Q: The target is a bacterial TfoX C-terminal domain-containing protein, possibly just one domain of it, and the binder is a nanobody.

Target sequence: MKQNRKLIELRNIGKKIAVRLNEVGIFSENELRVIGPAEAHRMIKKKYANEVLPVCYYLYSFEGALKDKHWNEIDENRKRELRNQIS

Starting nanobody: QVQLVESGGGLVQPGGSLRLSCAASGSISKILLEGWYRQAPGKQRELVAHIFSNGEIYYADSVKGRFTISRDNAKNTVYLQMNSLKPEDTAVYYCNEITRLEGESSSTTGPTRMSWGQGTQVTVSS

In silico complex, binder last:
């Protein structure tokens, strides 16, 4: 019986990032969780190919949102794994 | 590709019932999540219910106790049984399916596909 929070209720996810998640079809925590941080990042990057997407505001933020951690609290080994998943 | 076709919408009086169906075709990938969303005119699309591949289910508070989501794997069809309908349930209802294209369904690294149906209108009015 765990709740499916709205994106804006998740840590690290502000209005701008929530809008970009919506634009690629992700509307809730459950969708973000099953898609995963790396794929969500890739989906947004594909739509915004000419922008630099800082990993701290996207990839790490998605990971932290799902784990209820601020993105800068993610350990360095995990950050490296995440970066490898989008390379 | 996966195509989703919703059916079962219509006009019903308050307190009535409807059963929506979402038939999937062409599935060759592992299903991660299936769900129902709805969108009323001038409002944002909102989650109604989710069902995971392992059978776990979530309902939005606004429909809990009145709506039931279920899946018939033999027919590749997801259902939404809507009871005790209210005027505020009036919306276009969309089904949604998320599949993993490569790798294990538990993986968070592989590409996915998100599919939406075209929607079915539900109108609750006297």
């Amino acid at each position: 019986m765990k709740q499916n929070r709205k994106l804006i209720e998740l840590r690290n996810i502000g209005k701008k990032i929530a809008v970009r998640l919506n634009e690629v079809g992700i509307f809730s925590e459950n969708e973000l969780r099953v898609i995963g941080p790396a794929e969500a990042h890739r989906m947004i990057k594909k739509k915004y190919a000419n922008e630099v997407l800082p990993v701290c505001y996207y990839l790490y933020s998605f990971e932290g949102a799902l784990k209820d951690k601020h993105w800068n609290e993610i350990d360095e080994n995990r950050k490296r794994e995440l970066r490898n998943q989008i390379s | 590709q996966v195509q989703l076709v919703e059916s079962g919408g219509g006009l019903v009086q308050p307190g009535g019932s409807l059963r929506l169906s979402c038939a999937a075709s062409g599935s060759i990938s592992k299903i991660l999540l299936e769900g129902w969303y709805r969108q009323a005119p001038g409002k944002q699309r909102e989650l109604v219910a989710h069902i995971f591949s392992n059978g776990e289910i979530y309902y939005a508070d606004s429909v809990k106790g009145r709506f039931t989501i279920s899946r018939d794997n033999a027919k590749n069809t997801v259902y939404l049984q809507m009871n005790s309908l209210k005027p505020e349930d009036t919306a276009v209802y969309y089904c949604n399916e998320i599949t993993r294209l490569e790798g294990e369904s538990s993986s968070t690294t592989g590409p996915t596909r998100m599919s939406w149906g075209q929607g079915t209108q539900v109108t609750v009015s006297s």

How does this design sit?

A: Every structure here is computed, and each mutation's effect is inferred from those predictions, not measured. Numbering runs sequentially along each chain, not by an antibody scheme.

The binder's Leu32, Leu33, His50, Phe52 and Ile98 cover a target helix bearing Asn30, Glu31, Val34 and Ile35. Framework Tyr37 hydrogen-bonds to target Glu31 and joins Trp116 against target Phe27, while CDR3 reaches the target's Glu39, Arg42 and Gln85. This is our first reference, and any step that improves on the reference replaces it.

Q: Is predicted binding diminished by Phe52Met, in CDR2?

A: No, it is greatly enhanced, and this becomes the reference. Phenylalanine lies against target Asn30 and Val34; methionine keeps only Asn30. Binder His50 moves from target Glu31 to hydrogen-bond with Asn30, and Met114 gains target Ile35, although CDR3 loses two backbone hydrogen bonds. A slimmer side chain may let His50 settle better.

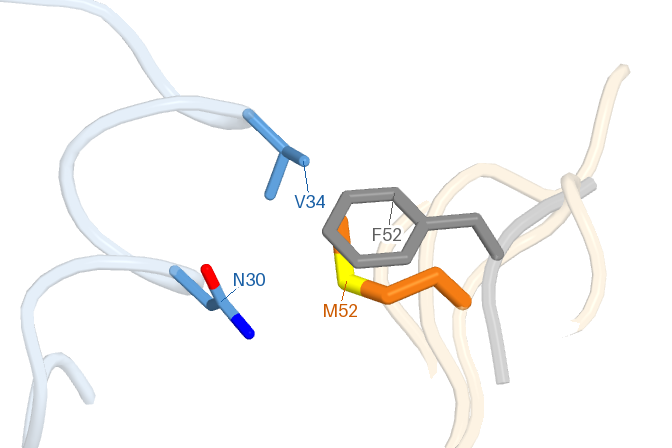
Phe52Met beside target Asn30 and Val34, with the old side chain gray, the new one orange and target residues blue. Here and below, any dashes link polar atoms that lie close in one sampled model; a bond that most other predictions lack is treated as absent in the text.

Q: Does Tyr58Met, also in CDR2, retain less predicted affinity than the reference?

A: Yes, much less. Both residues rest on target Asn4, so the contacts don't explain the drop. A flat, rigid ring may suit that amide better than a flexible chain.

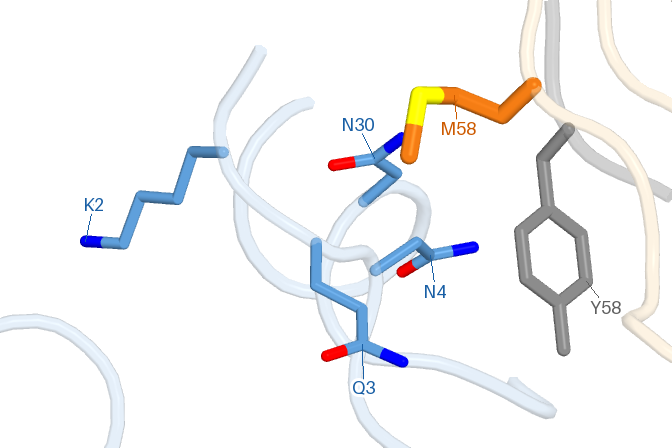
Tyr58Met with target Lys2, Gln3, Asn4 and Asn30.

Q: Would His50Trp be expected to outcompete the reference?

A: No, it would plausibly lose badly. Tryptophan touches target Asn4, Asn30 and Glu31 but gives up histidine's hydrogen bond to Asn30. Binder Leu33 and Met52 also lose Asn30, and Ile98 loses target Val34, suggesting that the larger ring crowds its neighbors.

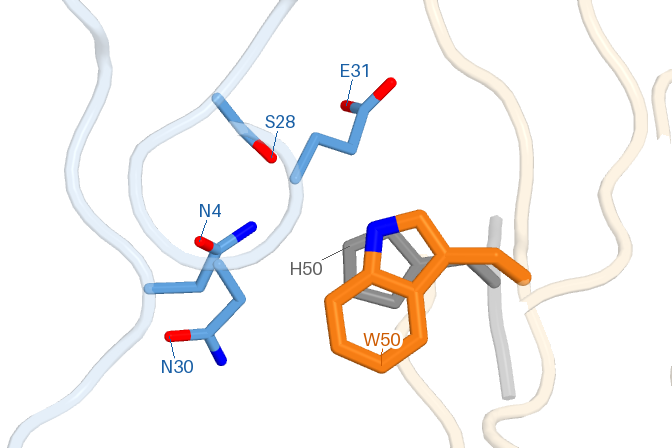
His50Trp with target Asn4, Ser28, Asn30 and Glu31.

Q: Does predicted binding get worse or better with Ile98Glu, in CDR3?

A: Much worse, and the model cannot place this binder reliably. Isoleucine sits against target Glu31, Val34 and Ile35. Glutamate would put a negative charge beside another carboxylate and two hydrophobic side chains, a likely mismatch.

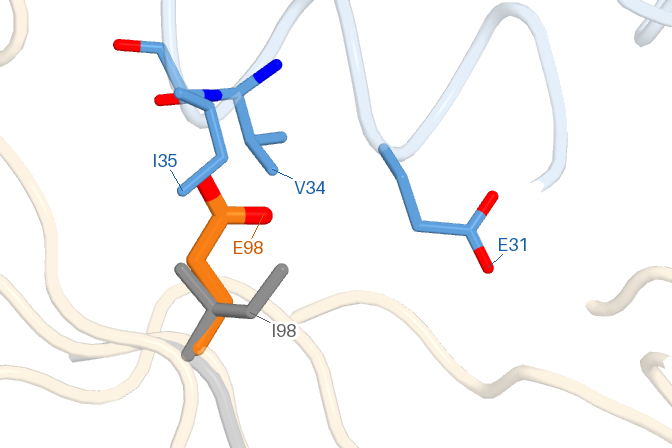
Ile98Glu laid onto the earlier pose, with target Glu31, Val34 and Ile35.

Q: Is a variant with Leu33Phe, Glu56Met and Tyr58Phe predicted to bind worse?

A: Yes, worse. In CDR1, Phe33 keeps target Glu31 and Val34 but loses Asn30. Met56 rests on target Met1, where glutamate only grazed Lys2, and Phe58 stays on target Asn4 without its hydroxyl. No single mutation can be blamed.

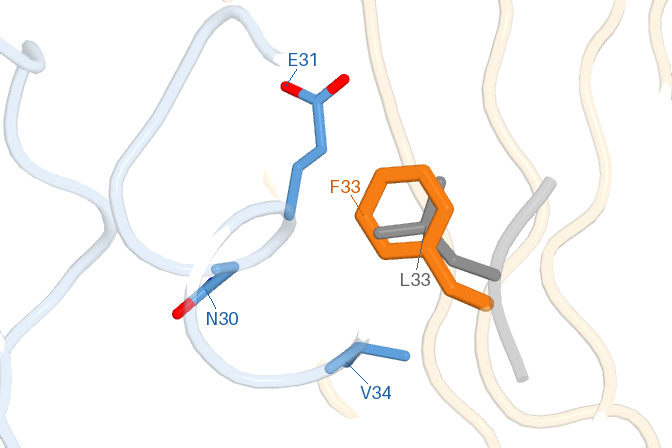
Leu33Phe with target Asn30, Glu31 and Val34.

Q: Do Leu32Arg, Tyr58Trp and Arg100Tyr together diminish predicted binding?

A: Yes, severely, leaving no trustworthy pose. In the reference, Leu32 covers target Val34, Arg100 brushes it, and Tyr58 meets target Asn4. A charge against valine or either bulky new ring could be responsible.

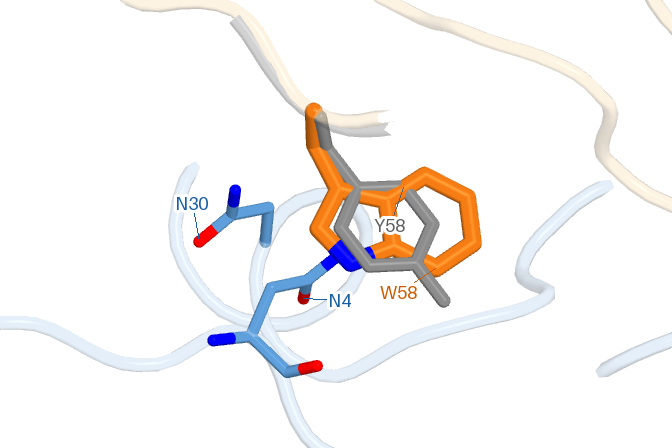
Tyr58Trp laid onto the earlier pose, with target Asn4 and Asn30.

Q: Does Met114Gln, in CDR3, retain less predicted affinity?

A: No, about the same, so the reference stays. Glutamine remains on target Gly25 and trades contact with Ile35 for a hydrogen bond to the Val24 backbone. Binder Arg100 and Thr109 gain hydrogen bonds, while Ile98 loses target Val34. Polar gains seem to offset lost hydrophobic contact.

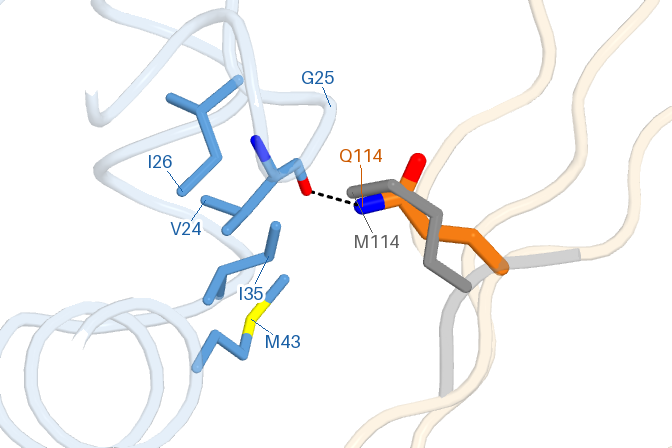
Met114Gln with target Val24, Gly25, Ile35 and Met43.

Q: Would Met52Leu, Ser107Tyr and Thr109Gly together outcompete the reference in the predictions?

A: Yes, plausibly, and all three are carried forward. Leucine keeps methionine's contact with target Asn30. Positions 107 and 109 in CDR3 had no lasting contacts; now Tyr107 lies on target Gln85 and the Gly109 backbone hydrogen-bonds to target Arg42. Binder Arg100 and Thr112 gain bonds to target Val34 and Glu39, respectively, though Ile98 and Met114 lose some packing. The loop seems better seated, but this step cannot assign the credit.

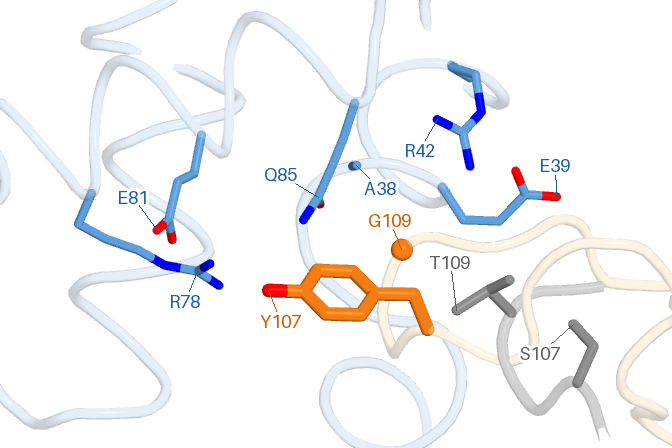
Thr109Gly and Ser107Tyr, with the old binder laid onto the new pose, near target Glu39, Arg42, Arg78 and Gln85.

Q: Is modelled binding worse or better with Leu101Pro, in CDR3?

A: Better, most likely, making this the reference. Neither residue has a stable target contact. Further along, binder Tyr107 shifts its packing from target Gln85 to Arg78 and forms backbone hydrogen bonds with both. Proline restricts the backbone and may hold the loop in a favorable shape.

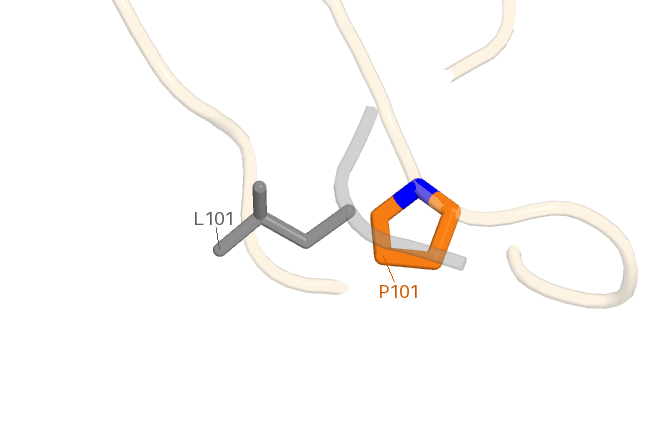
Leu101Pro, with no target residue close enough to draw.

Q: Is the combination of His50Leu, Gly109Tyr and Met114Thr expected to bind worse?

A: Yes, far worse, with no dependable pose. Leucine cannot replace His50's hydrogen bonds, which now reach target Asn30 and Glu31. Tyrosine adds bulk where Gly109 meets target Arg42, and threonine shortens the side chain resting on target Gly25. Any of these could contribute.

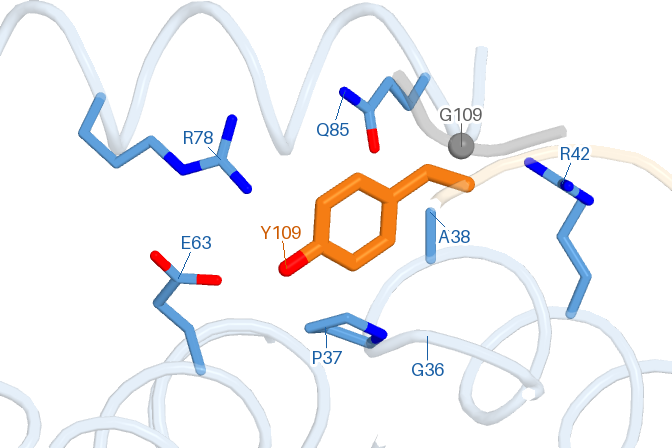
Gly109Tyr with target Ala38, Arg42, Arg78 and Gln85.

Q: Is predicted binding diminished by Lys30Ser, Glu56Ser and Met114Arg?

A: Yes, greatly. Binder position 30 remains free of the target, and Ser56 merely skims target Asn30. Arg114 stays on target Gly25, adding a hydrogen bond to its backbone and a salt bridge to Glu31. However, binder His50 loses its bond to Glu31, and Arg45 and Trp116 leave target Phe27. Arginine may compete for Glu31, though it is not tested alone.

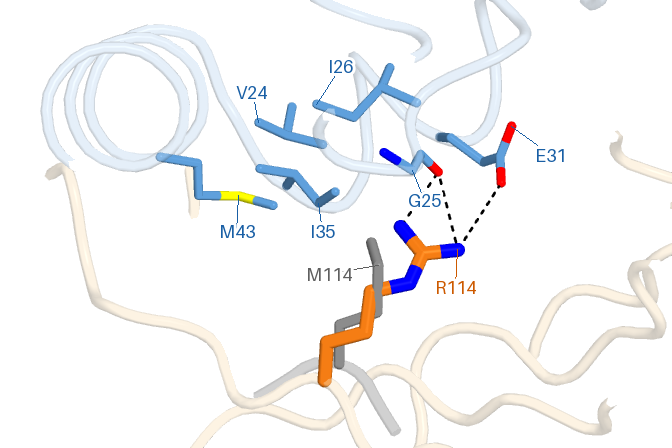
Met114Arg with target Val24, Gly25, Glu31 and Ile35.

Q: Does Ile98Leu retain less predicted affinity than the reference?

A: Yes, less. Both isomers touch target Ile35, but binder Leu33 loses target Glu31 and Val34, and Tyr37 loses its hydrogen bond to Glu31. New contacts from binder Leu47, His50 and Leu52 apparently don't compensate. Branching shape seems to matter here as well as hydrophobicity.

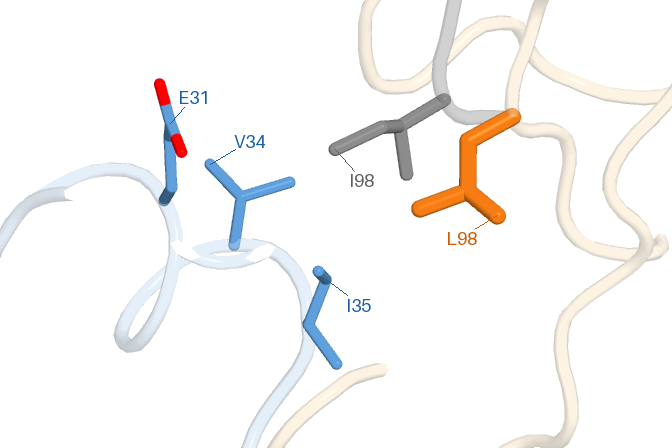
Ile98Leu with target Glu31, Val34 and Ile35.

Q: Would the reversion Gly109Thr be expected to outcompete the reference?

A: No, it would plausibly lose by a wide margin. The backbone bond to target Arg42 disappears, binder Tyr107 leaves target Arg78, and Arg100 loses its bond to target Ile35, although Ile98 and Met114 regain some packing. Threonine makes that Arg42 bond in the starting design, so the inference is that this particular loop shape needs glycine's small size or backbone freedom.

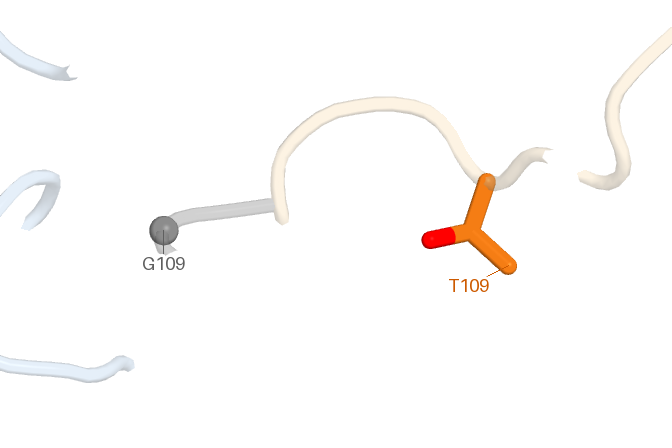
Gly109Thr, with the old binder laid onto the new pose and no target residue close enough to draw.

Q: Does predicted binding get worse or better with Thr112Val, in CDR3?

A: Most likely neither, and threonine stays. Similarly shaped valine still lies against target Ile35 and Glu39 and keeps the backbone bond to Glu39. Only the hydroxyl's hydrogen bond goes, so it seems dispensable.

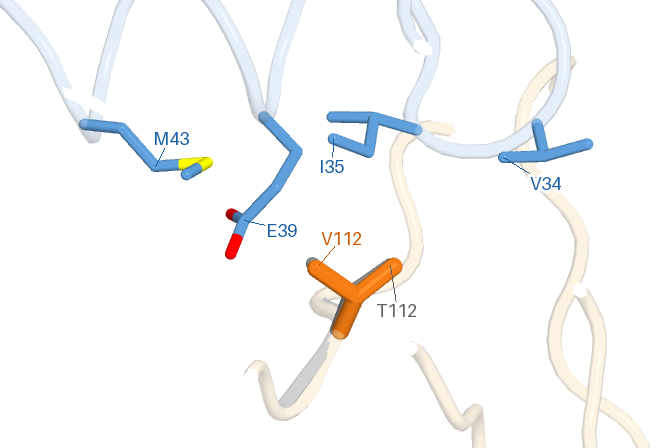
Thr112Val with target Val34, Ile35, Glu39 and Met43.

Q: Is Thr108Tyr, in the same loop, predicted to bind worse?

A: Yes, far worse. Tyrosine leans on target Gln85, which threonine hardly reaches. But binder Arg100 loses its bonds to the target's Val34 and Ile35 backbone, and Tyr107 its bond to target Arg78. Accommodating the ring probably displaces the loop.

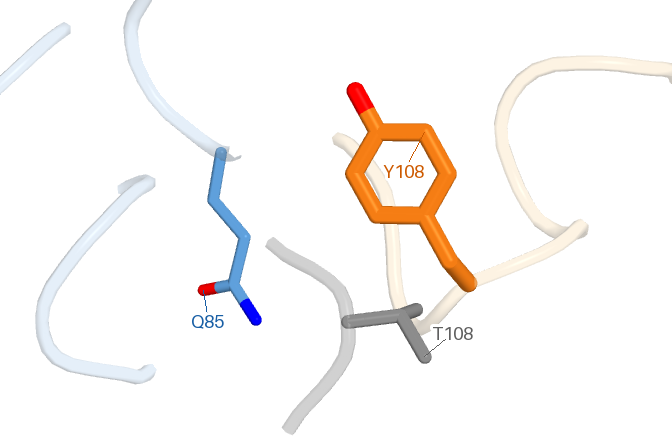
Thr108Tyr, with the old binder laid onto the new pose, beside target Gln85.

Q: Is predicted binding diminished by Asn54His, in CDR2?

A: No, it is essentially undiminished, and the reference stands. Neither residue makes a persistent target contact, which fits a position outside the interface.

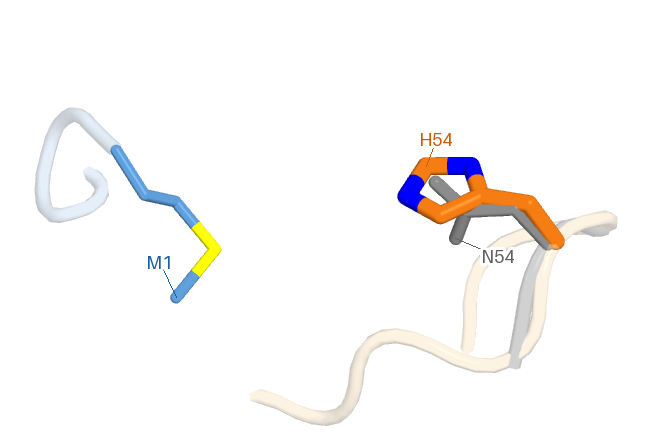
Asn54His near target Met1.

Q: Does a variant with Leu33Arg, Glu102Pro and Thr112Val retain less predicted affinity?

A: Yes, much less. Arg33 abandons leucine's contacts with target Glu31 and Val34 to bond with the Gly25 backbone. Position 102 stays clear of the target, and Val112 keeps target Glu39 but loses Ile35. The pose shifts, and binder Tyr37 loses target Phe27 and its bond to Glu31. Thr112Val is neutral alone, so suspicion falls on the other two, especially the charge replacing a packed leucine.

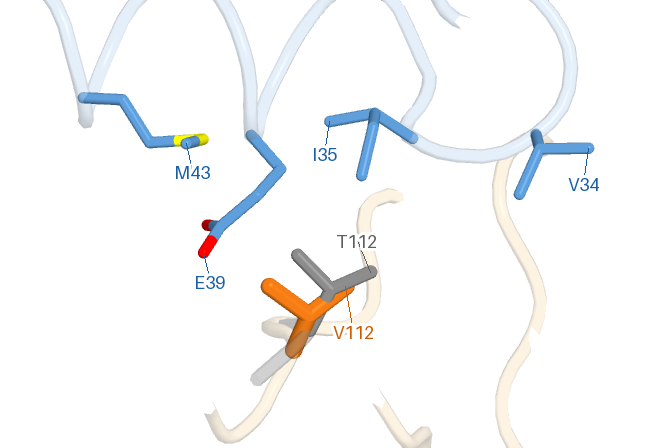
Thr112Val with target Val34, Ile35, Glu39 and Met43.

Q: Would the reversion Tyr107Ser outcompete the reference in the predictions?

A: Plausibly not; they look evenly matched, and tyrosine stays. Serine loses target Arg78 but keeps the backbone bond to Gln85. The ring therefore seems to add little in this loop.

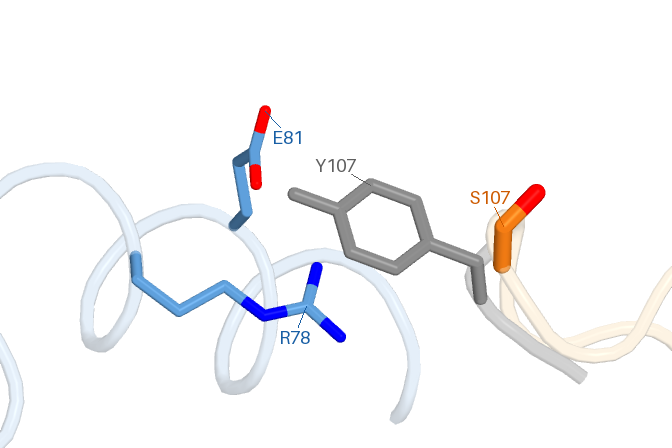
Tyr107Ser with target Arg78 and Glu81.

Q: Is modelled binding worse or better with Arg100Lys, in CDR3?

A: Worse, most likely. Arginine hydrogen-bonds to the backbone of target Val34 and Ile35, whereas lysine finds no steady partner. Binder Tyr107 also loses target Arg78 and Gln85, while Ile98 and Met114 gain packing. Charge alone seems insufficient; arginine's guanidinium group can bridge neighboring carbonyls.

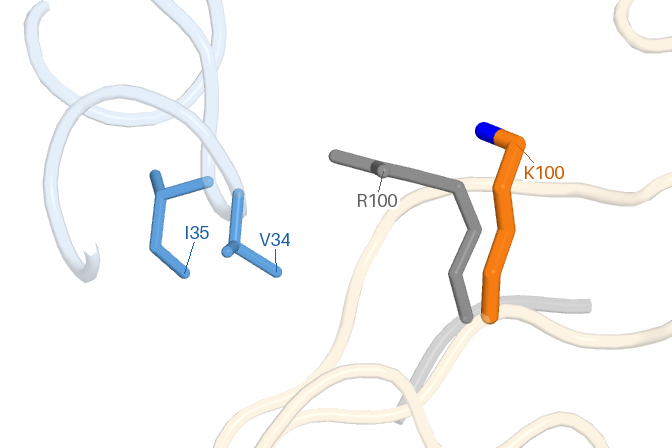
Arg100Lys with target Val34 and Ile35.

Q: Which design is best overall?

A: The reference established by Leu101Pro. It differs from the start by Phe52Leu, Leu101Pro, Ser107Tyr and Thr109Gly, and is predicted to bind far better, with a confidently modelled interface.

Final nanobody: QVQLVESGGGLVQPGGSLRLSCAASGSISKILLEGWYRQAPGKQRELVAHILSNGEIYYADSVKGRFTISRDNAKNTVYLQMNSLKPEDTAVYYCNEITRPEGESSYTGGPTRMSWGQGTQVTVSS

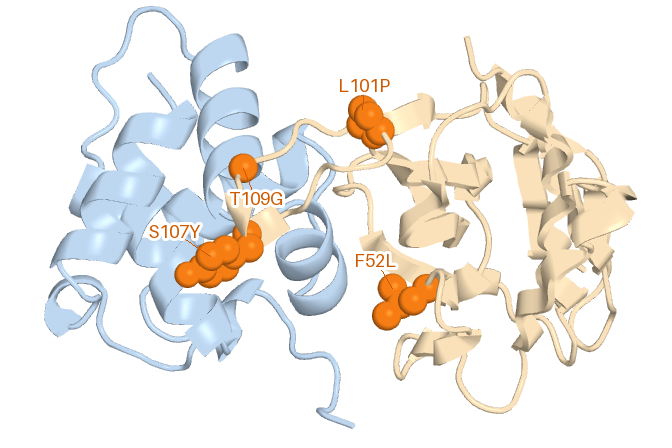
The final complex, with the target pale blue, the binder pale orange and side chains that differ from the start as orange spheres.

Q: What does this target want from a binder?

A: The predictions favor close-fitting hydrophobic side chains over the target's Asn30-to-Ile35 helix: leucines at binder positions 32 and 33, isoleucine at 98, and leucine or methionine at 52. They favor His50 and Tyr37 as hydrogen-bond partners for the polar part of that helix, Tyr58 against target Asn4, and framework contacts around target Phe27.

In CDR3, they favor Arg100 on the target's backbone, with Pro101 and Gly109 apparently shaping the loop to reach target Glu39, Arg42 and Gln85. Binder positions 54, 107, 112 and 114 each tolerate a substitution.

They disfavor large rings at 50 and 108, methionine at 58, glutamate at 98 and threonine at 109. Even conservative swaps at 98 and 100 cost predicted affinity, and a new contact tends not to pay when established ones are lost with it.